Engineer: The binder covers a helical surface of a hemerythrin-like domain-containing protein from Betaproteobacteria, where hydrophobic side chains lie among charged and polar ones.

The target sequence is: MNMEWQEKYKIGNADIDASQKALFELSSQIASSDDWMTLRPMIVSLFKHMQTQFELEEALMAQVNFPGAQAHAQDHQNLLARLRDRSMDVGKGHMNKKAIVGVTTDWAHRHVVNQDAELAHYLAAWA

The starting minibinder, 65 residues long, is: MTREEREEIIERLERELEKYREGGTKKIVGDAEENLRFLRENPDISDEKFRRTVEYIEVLLVLLQ

This is the structural model for those sequences.
């Protein structure tokens, strides 16, 4: 499992960088937990944390007129929709931890590495 | 989204939350109530902010089941 946050993921905004690190940590905790009672509140925290982080990123993208803001926000919407759907499965009595971890893994290894890095490069040149 | 559509969604969520008010986890119930209050107190938020807030409330309700 490769859910370790790295300094190279920083985009240079203290609030977003701290939030991203905390989201990596929460994702790792979920991946390593097998207890249904523990996982339920973690899924709530994961969903809210992901929403909050994406809102912070989107606000920054608007502030700096980031040209890729629309495509970046669309990916946020897709990740959240996938997480929402897996959360709805719990209400039907089905906890699909593998699929939930799949969302956070895709976020960590694709979204952070590609789309957040694009934002970080823009911010470095913007300042 | 119209004001009527928003009101119907809020009312549905309030009815669903009522099922868990006495027996549900107090932290989760309280968080759902706070977000429902936010929706009622902020009618001018964007459709996107409304939708995301509704989605969070729905996740909370699912996890109360």
């Amino acid at each position: 499992m490769n859910m370790e946050w790295q300094e190279k993921y920083k985009i240079g905004n203290a609030d977003i960088d701290a939030s991203q690190k905390a989201l990596f940590e929460l994702s790792s905790q979920i991946a390593s937990s097998d207890d249904w009672m523990t996982l339920r509140p973690m899924i709530v925290s994961l969903f809210k944390h992901m929403q909050t982080q994406f809102e912070l990123e989107e606000a920054l993208m608007a502030q700096v007129n980031f040209p890729g803001a629309q495509a970046h926000a669309q990916d946020h919407q897709n990740l959240l929709a996938r997480l929402r759907d897996r959360s709805m499965d719990v209400g039907k009595g089905h906890m699909n931890k593998k699929a939930i971890v799949g969302v956070t893994t895709d976020w960590a290894h694709r979204h952070v590495v590609n789309q957040d890095a694009e934002l970080a490069h823009y911010l470095a040149a913007w300042a | 989204m119209t004001r009527e559509e928003r009101e119907e969604i809020i009312e549905r969520l309030e009815r669903e939350l009522e099922k868990y008010r006495e027996g549900g986890t107090k932290k989760i119930v309280g968080d759902a109530e706070e977000n429902l209050r936010f929706l009622r107190e902020n009618p001018d938020i964007s459709d996107e902010k409304f939708r995301r807030t509704v989605e969070y409330i729905e996740v909370l309700l699912v996890l109360l089941q």

Analyst: It meets that surface through its third helix. Every structure and binding effect here is a computer prediction, with none measured.

Engineer: The first step is E48R/L63M. Binder Glu48 sits near the like-charged target Glu58, while Leu63 touches target Arg40, Val44 and Val90, with a backbone hydrogen bond to Arg40. What happens?

Analyst: The pair is computed to be strongly favorable and becomes the parent sequence, the base for further mutations. Arg48 forms a salt bridge with target Glu58, and Met63 adds target Ile43 and Ser87 to the packing, though without the hydrogen bond. Turning repulsion into attraction and extending the packing may both help, but their shares cannot be separated.

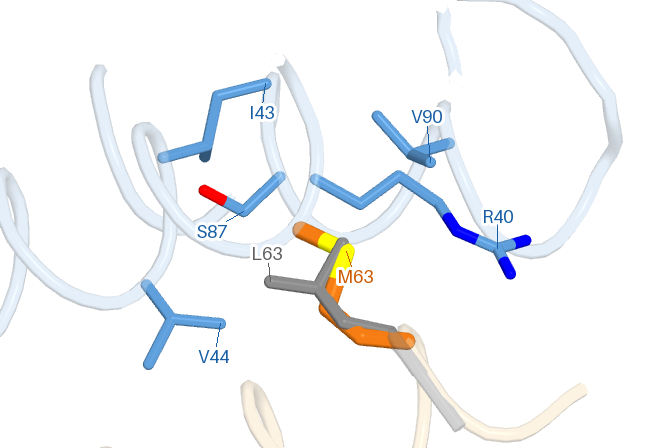
L63M is shown with the old side chain in gray, the new one in orange, and target Arg40, Ile43, Val44, Ser87 and Val90 in blue. Only one of the repeated predictions is pictured each time, with dashes for its possible hydrogen bonds; the text goes by what most predictions agree on, which may be fewer bonds.

Engineer: Binder Tyr56 lies against target Val44, Phe47 and Lys48. How does Y56F fare?

Analyst: It is computed to be unfavorable, so tyrosine stays. Phenylalanine touches the same residues, which suggests the hydroxyl contributes something the contacts don't reveal.

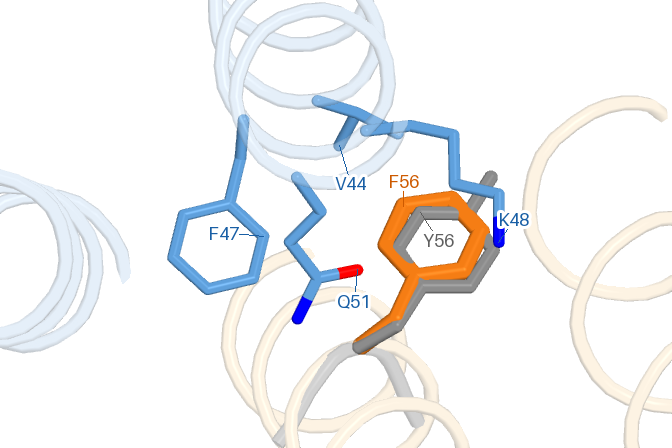
Y56F is shown beside target Val44, Phe47, Lys48 and Gln51.

Engineer: And Y56L, against that same patch?

Analyst: That too is computed to be unfavorable. Leucine keeps target Phe47 and Lys48 but loses Val44. With both replacements falling short, hydrophobicity alone seems insufficient here.

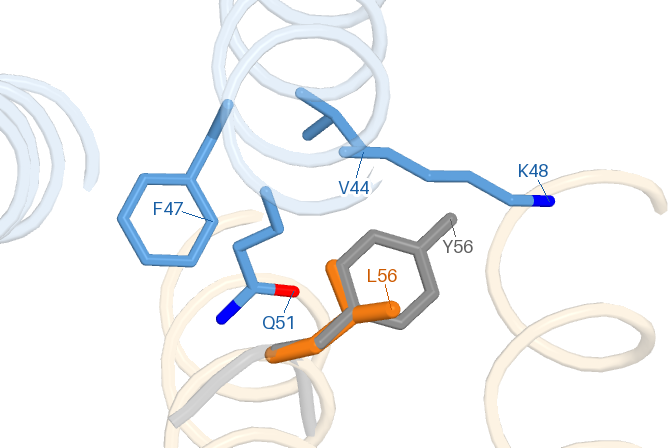
Y56L appears with target Val44, Phe47, Lys48 and Gln51.

Engineer: Binder Lys49 makes a salt bridge with target Glu55. What does K49Y do?

Analyst: The mutation is computed to be strongly unfavorable, and the binder can no longer be placed reliably on the target. A neutral ring cannot supply the charge pairing, which is probably the cost.

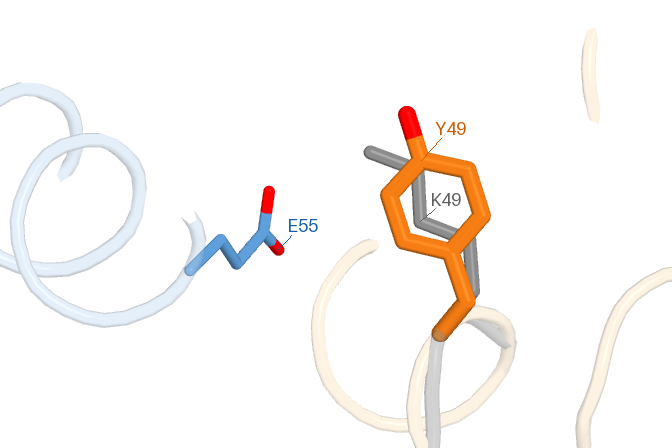
K49Y is overlaid on the parent's pose near target Glu55.

Engineer: On the binder's side, Glu55 rests against target Phe47 and Arg84. What about E55Q?

Analyst: Computed to be favorable, it joins the parent sequence. Gln55 keeps both contacts and hydrogen-bonds to target Gln77. Binder Val59 gains target Val44 and Arg84, while binder Arg52 loses a backbone hydrogen bond to target Gln51. The amide may suit this spot because it can donate hydrogen bonds as well as accept them.

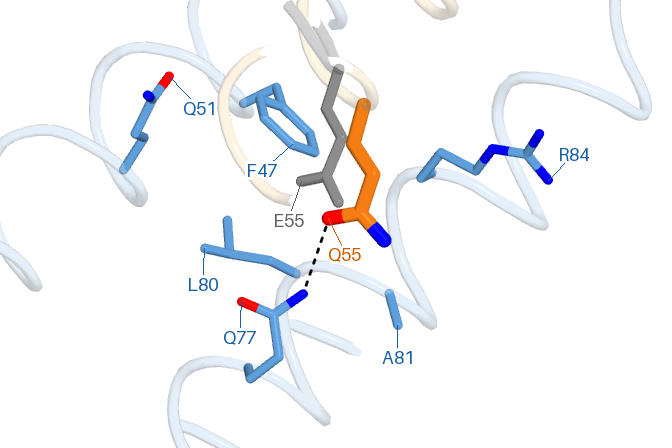
E55Q is shown among target Phe47, Gln77, Leu80 and Arg84.

Engineer: Y56F/V62E revisits the tyrosine and changes binder Val62, which touches target Met88 and Val90 and has a backbone hydrogen bond to Arg40. How does it compare?

Analyst: The combination is computed to be unfavorable. Glu62 touches target Met88 and Lys92, and Phe56 keeps the ring's neighbors, but binder Gln55 loses target Phe47 and Gln77. Since Y56F was already a setback alone, the glutamate's own effect is unclear.

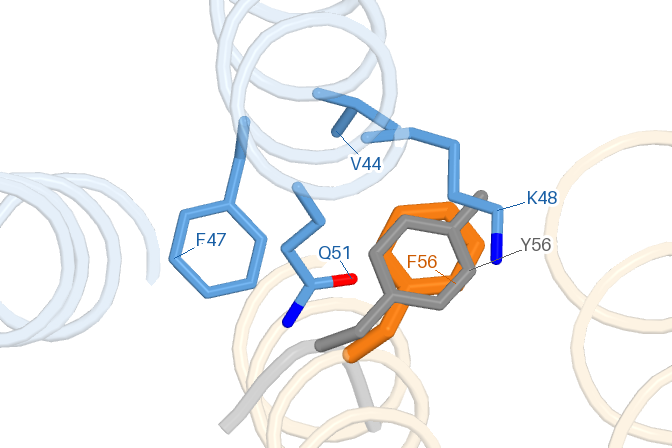
The Y56F half of the pair appears with target Val44, Phe47 and Lys48.

Engineer: Next is V59K/M63L. Binder Val59 nestles among target Val44, Phe47, Arg84 and Ser87, and Met63 meets target Arg40, Ile43 and Val44.

Analyst: This is computed to be highly unfavorable, with no dependable bound arrangement. Burying a lysine in a largely hydrophobic patch beside target Arg84 is a plausible cause, though giving up methionine may contribute.

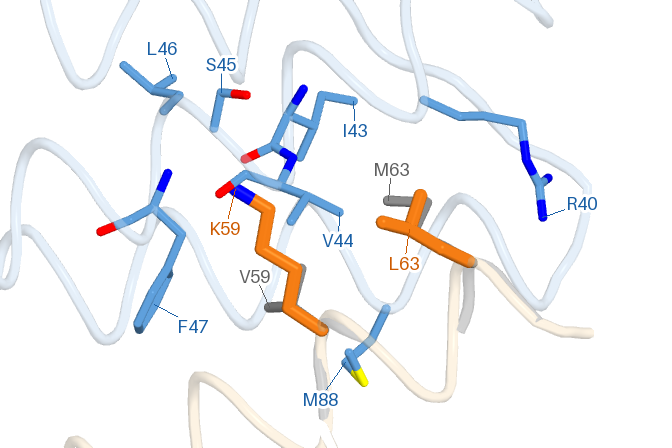
V59K/M63L is laid onto the parent's pose beside target Arg40, Ile43, Val44 and Phe47.

Engineer: What of R52H/E58K? Binder Arg52 pairs with target Glu58, hydrogen-bonds to Gln77 and touches Leu80. The binder's own Glu58 pairs with target Arg84.

Analyst: They are computed to be unfavorable by a wide margin, and the docking is uncertain. Histidine is shorter and mostly neutral, while lysine would face a positive charge, so both salt bridges are probably lost.

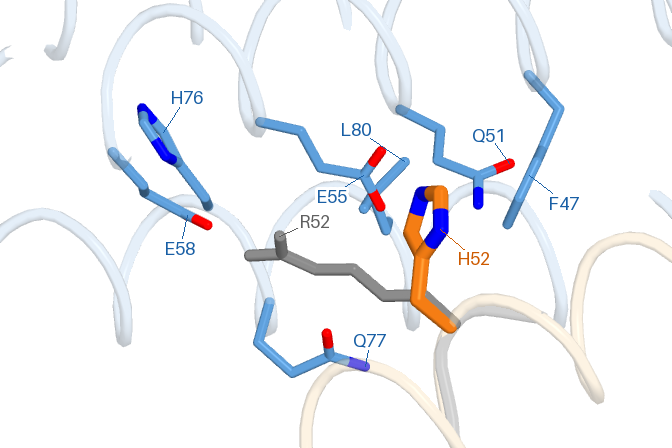
R52H is overlaid on the parent's pose near target Glu58, Gln77 and Leu80.

Engineer: In T53L/Q65A, binder Thr53 only grazes target Gln51, and Gln65, in the terminal loop, has a backbone hydrogen bond to target Arg40. What follows?

Analyst: The step is computed to be strongly unfavorable. Leu53 still just brushes target Gln51, Ala65 keeps only a faint contact with Arg40, and binder Gln55 loses its bond to target Gln77. The lost hydrogen bonds may matter, but they don't fully explain so large a drop.

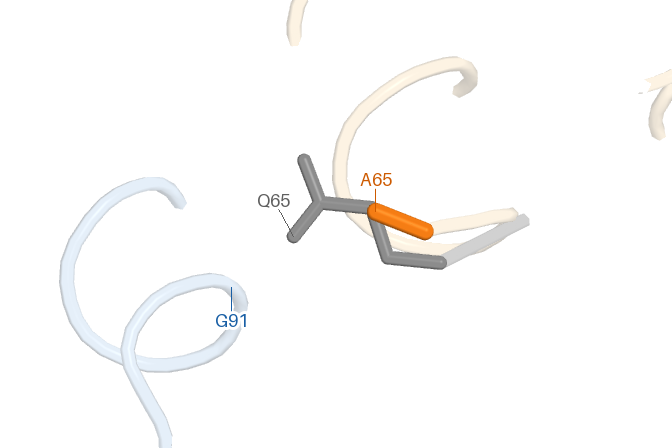
Q65A is shown near target Gly91.

Engineer: Consider R51Q/L60R. Binder Arg51 scarcely reaches target Gln77, and Leu60 leans on target Val44.

Analyst: Together they are computed to be very unfavorable, leaving no trustworthy pose. A charge against hydrophobic Val44 seems the likelier problem, although neither mutation is seen alone.

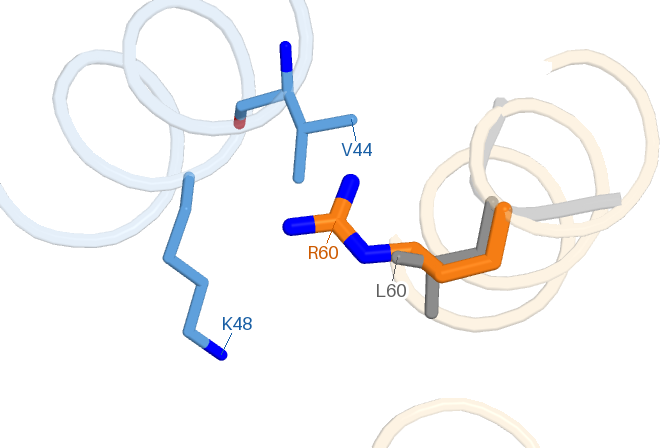
L60R is placed on the parent's pose beside target Val44 and Lys48.

Engineer: R52K/Y56F changes the arginine that pairs with target Glu58 and the tyrosine over target Phe47. What is the result?

Analyst: It is computed to be strongly unfavorable. Lys52 touches target Glu55 and makes a backbone hydrogen bond to Gln51, but lacks arginine's links to Glu58 and Gln77. Phe56 keeps its packing, while binder Gln55 loses target Gln77 and Arg84. Arginine's reach and branched tip may matter beyond charge, though Y56F carries its own penalty.

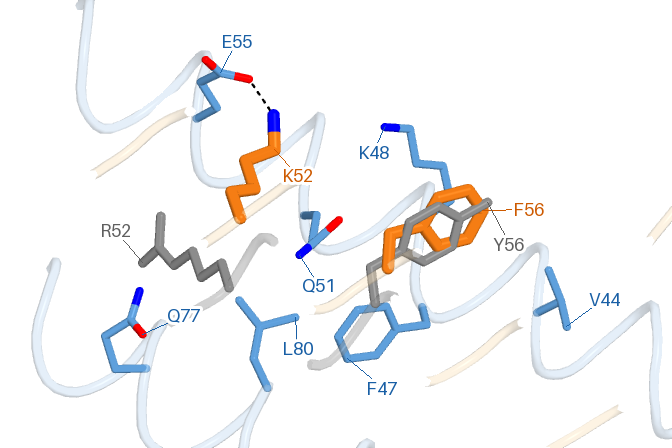
R52K/Y56F appears with target Val44, Phe47, Gln51, Glu55 and Gln77.

Engineer: How about Q55R/L60A? Binder Gln55 contacts target Phe47, Gln77 and Arg84, and Leu60 covers target Val44.

Analyst: That pair is computed to be highly unfavorable, and its placement is unresolved. Arg55 may be repelled by target Arg84, and alanine probably leaves Val44 less covered.

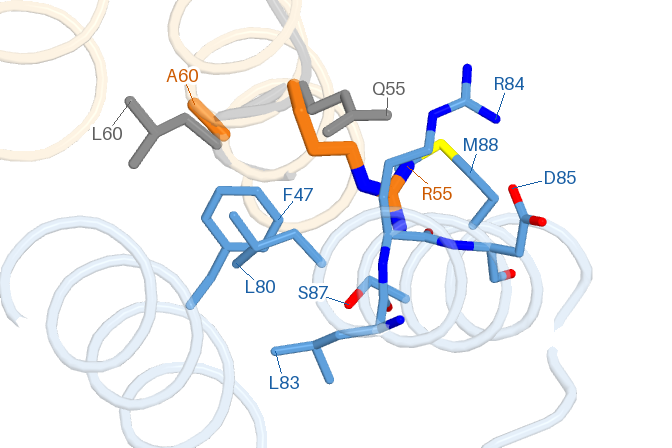
Q55R/L60A is overlaid on the parent's pose near target Phe47, Leu80, Arg84 and Ser87.

Engineer: V59A/V62Y alters the binder valines that sit against target Phe47 and Met88, respectively. How does that go?

Analyst: The exchange is computed to be very unfavorable, with no reliable model of the complex. Alanine could leave a hollow and tyrosine could crowd its neighbors; either might be responsible.

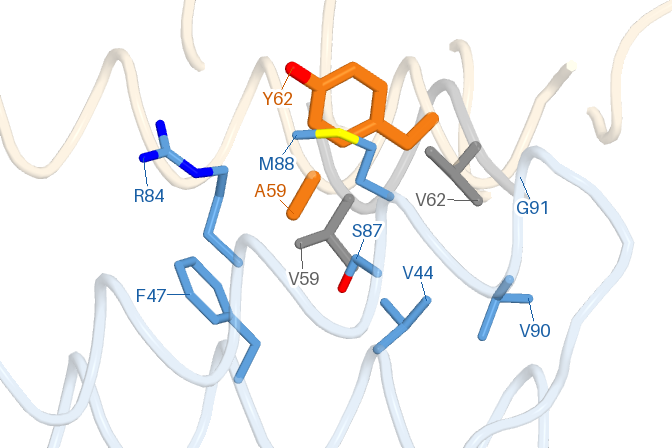
V59A/V62Y is shown with target Val44, Phe47, Met88 and Val90.

Engineer: K49A returns to the binder lysine that pairs with target Glu55. What does alanine do?

Analyst: It is computed to be strongly unfavorable, again without a settled pose. A small replacement fails here as the bulky tyrosine does, which points to the missing salt bridge more than to crowding.

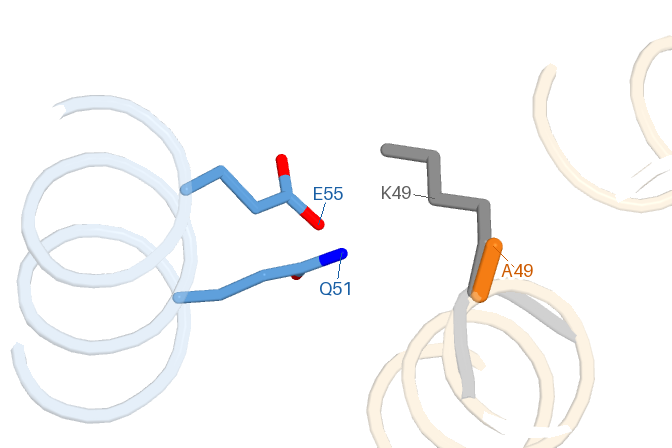
K49A is laid onto the parent's pose beside target Gln51 and Glu55.

Engineer: E18D/I28M changes binder Glu18 in the first helix and Ile28 in the second. Neither has a steady contact with the target. What comes of it?

Analyst: The pair is computed to be favorable, and both mutations enter the parent sequence. Met28 reaches target Pro41, while Asp18 still has no lasting contact. Binder Met63 gains target Ser87, and binder Val62 loses target Val90. The longer methionine plausibly widens the interface, but Asp18 could also play a part.

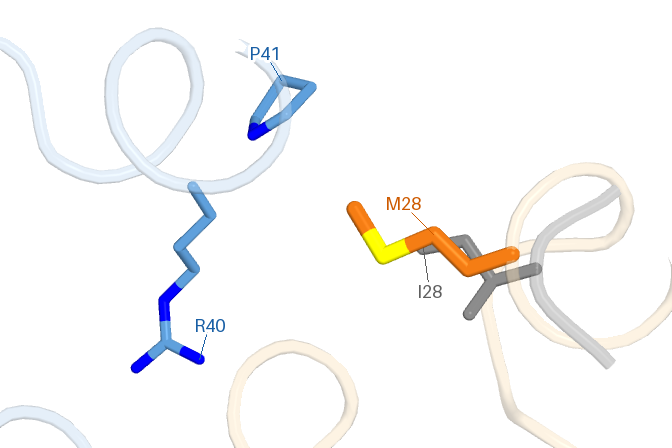
I28M is shown beside target Arg40 and Pro41.

Engineer: And R52P/E58P, at the binder residues that form salt bridges with target Glu58 and Arg84?

Analyst: This step is computed to be strongly unfavorable, and no clear binding mode emerges. Prolines remove both charges and cannot donate backbone hydrogen bonds, so they probably distort the third helix too.

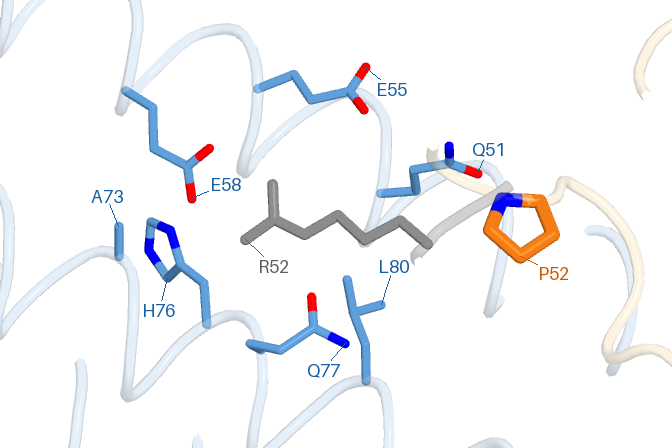
R52P is overlaid on the parent's pose near target Gln51, Glu58, Gln77 and Leu80.

Engineer: What about M28V/Y56N? Binder Met28 touches target Pro41, and Tyr56 still lies on target Val44, Phe47 and Lys48.

Analyst: These are computed to be very unfavorable, with the binder's position left in doubt. Both side chains shrink, which likely sacrifices packing at both sites.

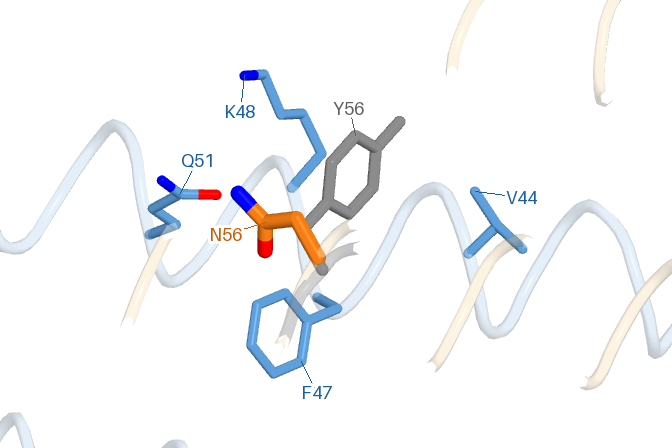
Y56N is placed on the parent's pose beside target Val44, Phe47 and Lys48.

Engineer: Which design ranks highest overall?

Analyst: The one carrying E18D/I28M/E48R/E55Q/L63M. It is computed to be far more favorable than the start, and its interface is predicted with confidence.

Its sequence is: MTREEREEIIERLERELDKYREGGTKKMVGDAEENLRFLRENPDISDRKFRRTVQYIEVLLVMLQ

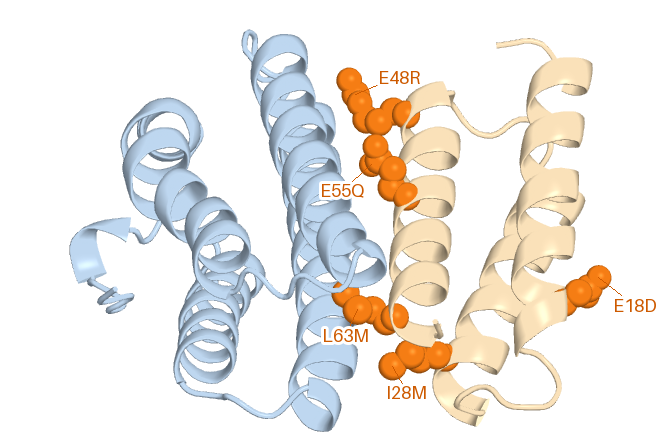
The whole final complex shows the target in pale blue and the binder in pale orange, with side chains that differ from the start as orange spheres.

Engineer: So what does this target want from a binder?

Analyst: The predictions favor a helix with a hydrophobic face and matched charges beside it. Binder Tyr56, Val59, Leu60, Val62 and Met63 cover the patch around target Val44, Phe47 and Met88, and Met28 extends that cover to Pro41. Binder Lys49 and Arg52 supply positive charge for target Glu55 and Glu58, while binder Glu58 answers target Arg84.

The clearest preferences, from single mutations, are lysine at binder position 49, glutamine over glutamate at 55, and tyrosine over phenylalanine or leucine at 56. Less directly, the paired mutations argue against an acid at 48, replacing the arginine at 52, positive charge at 55, 58, 59 or 60, shrinking the hydrophobic side chains, and proline in the binding helix.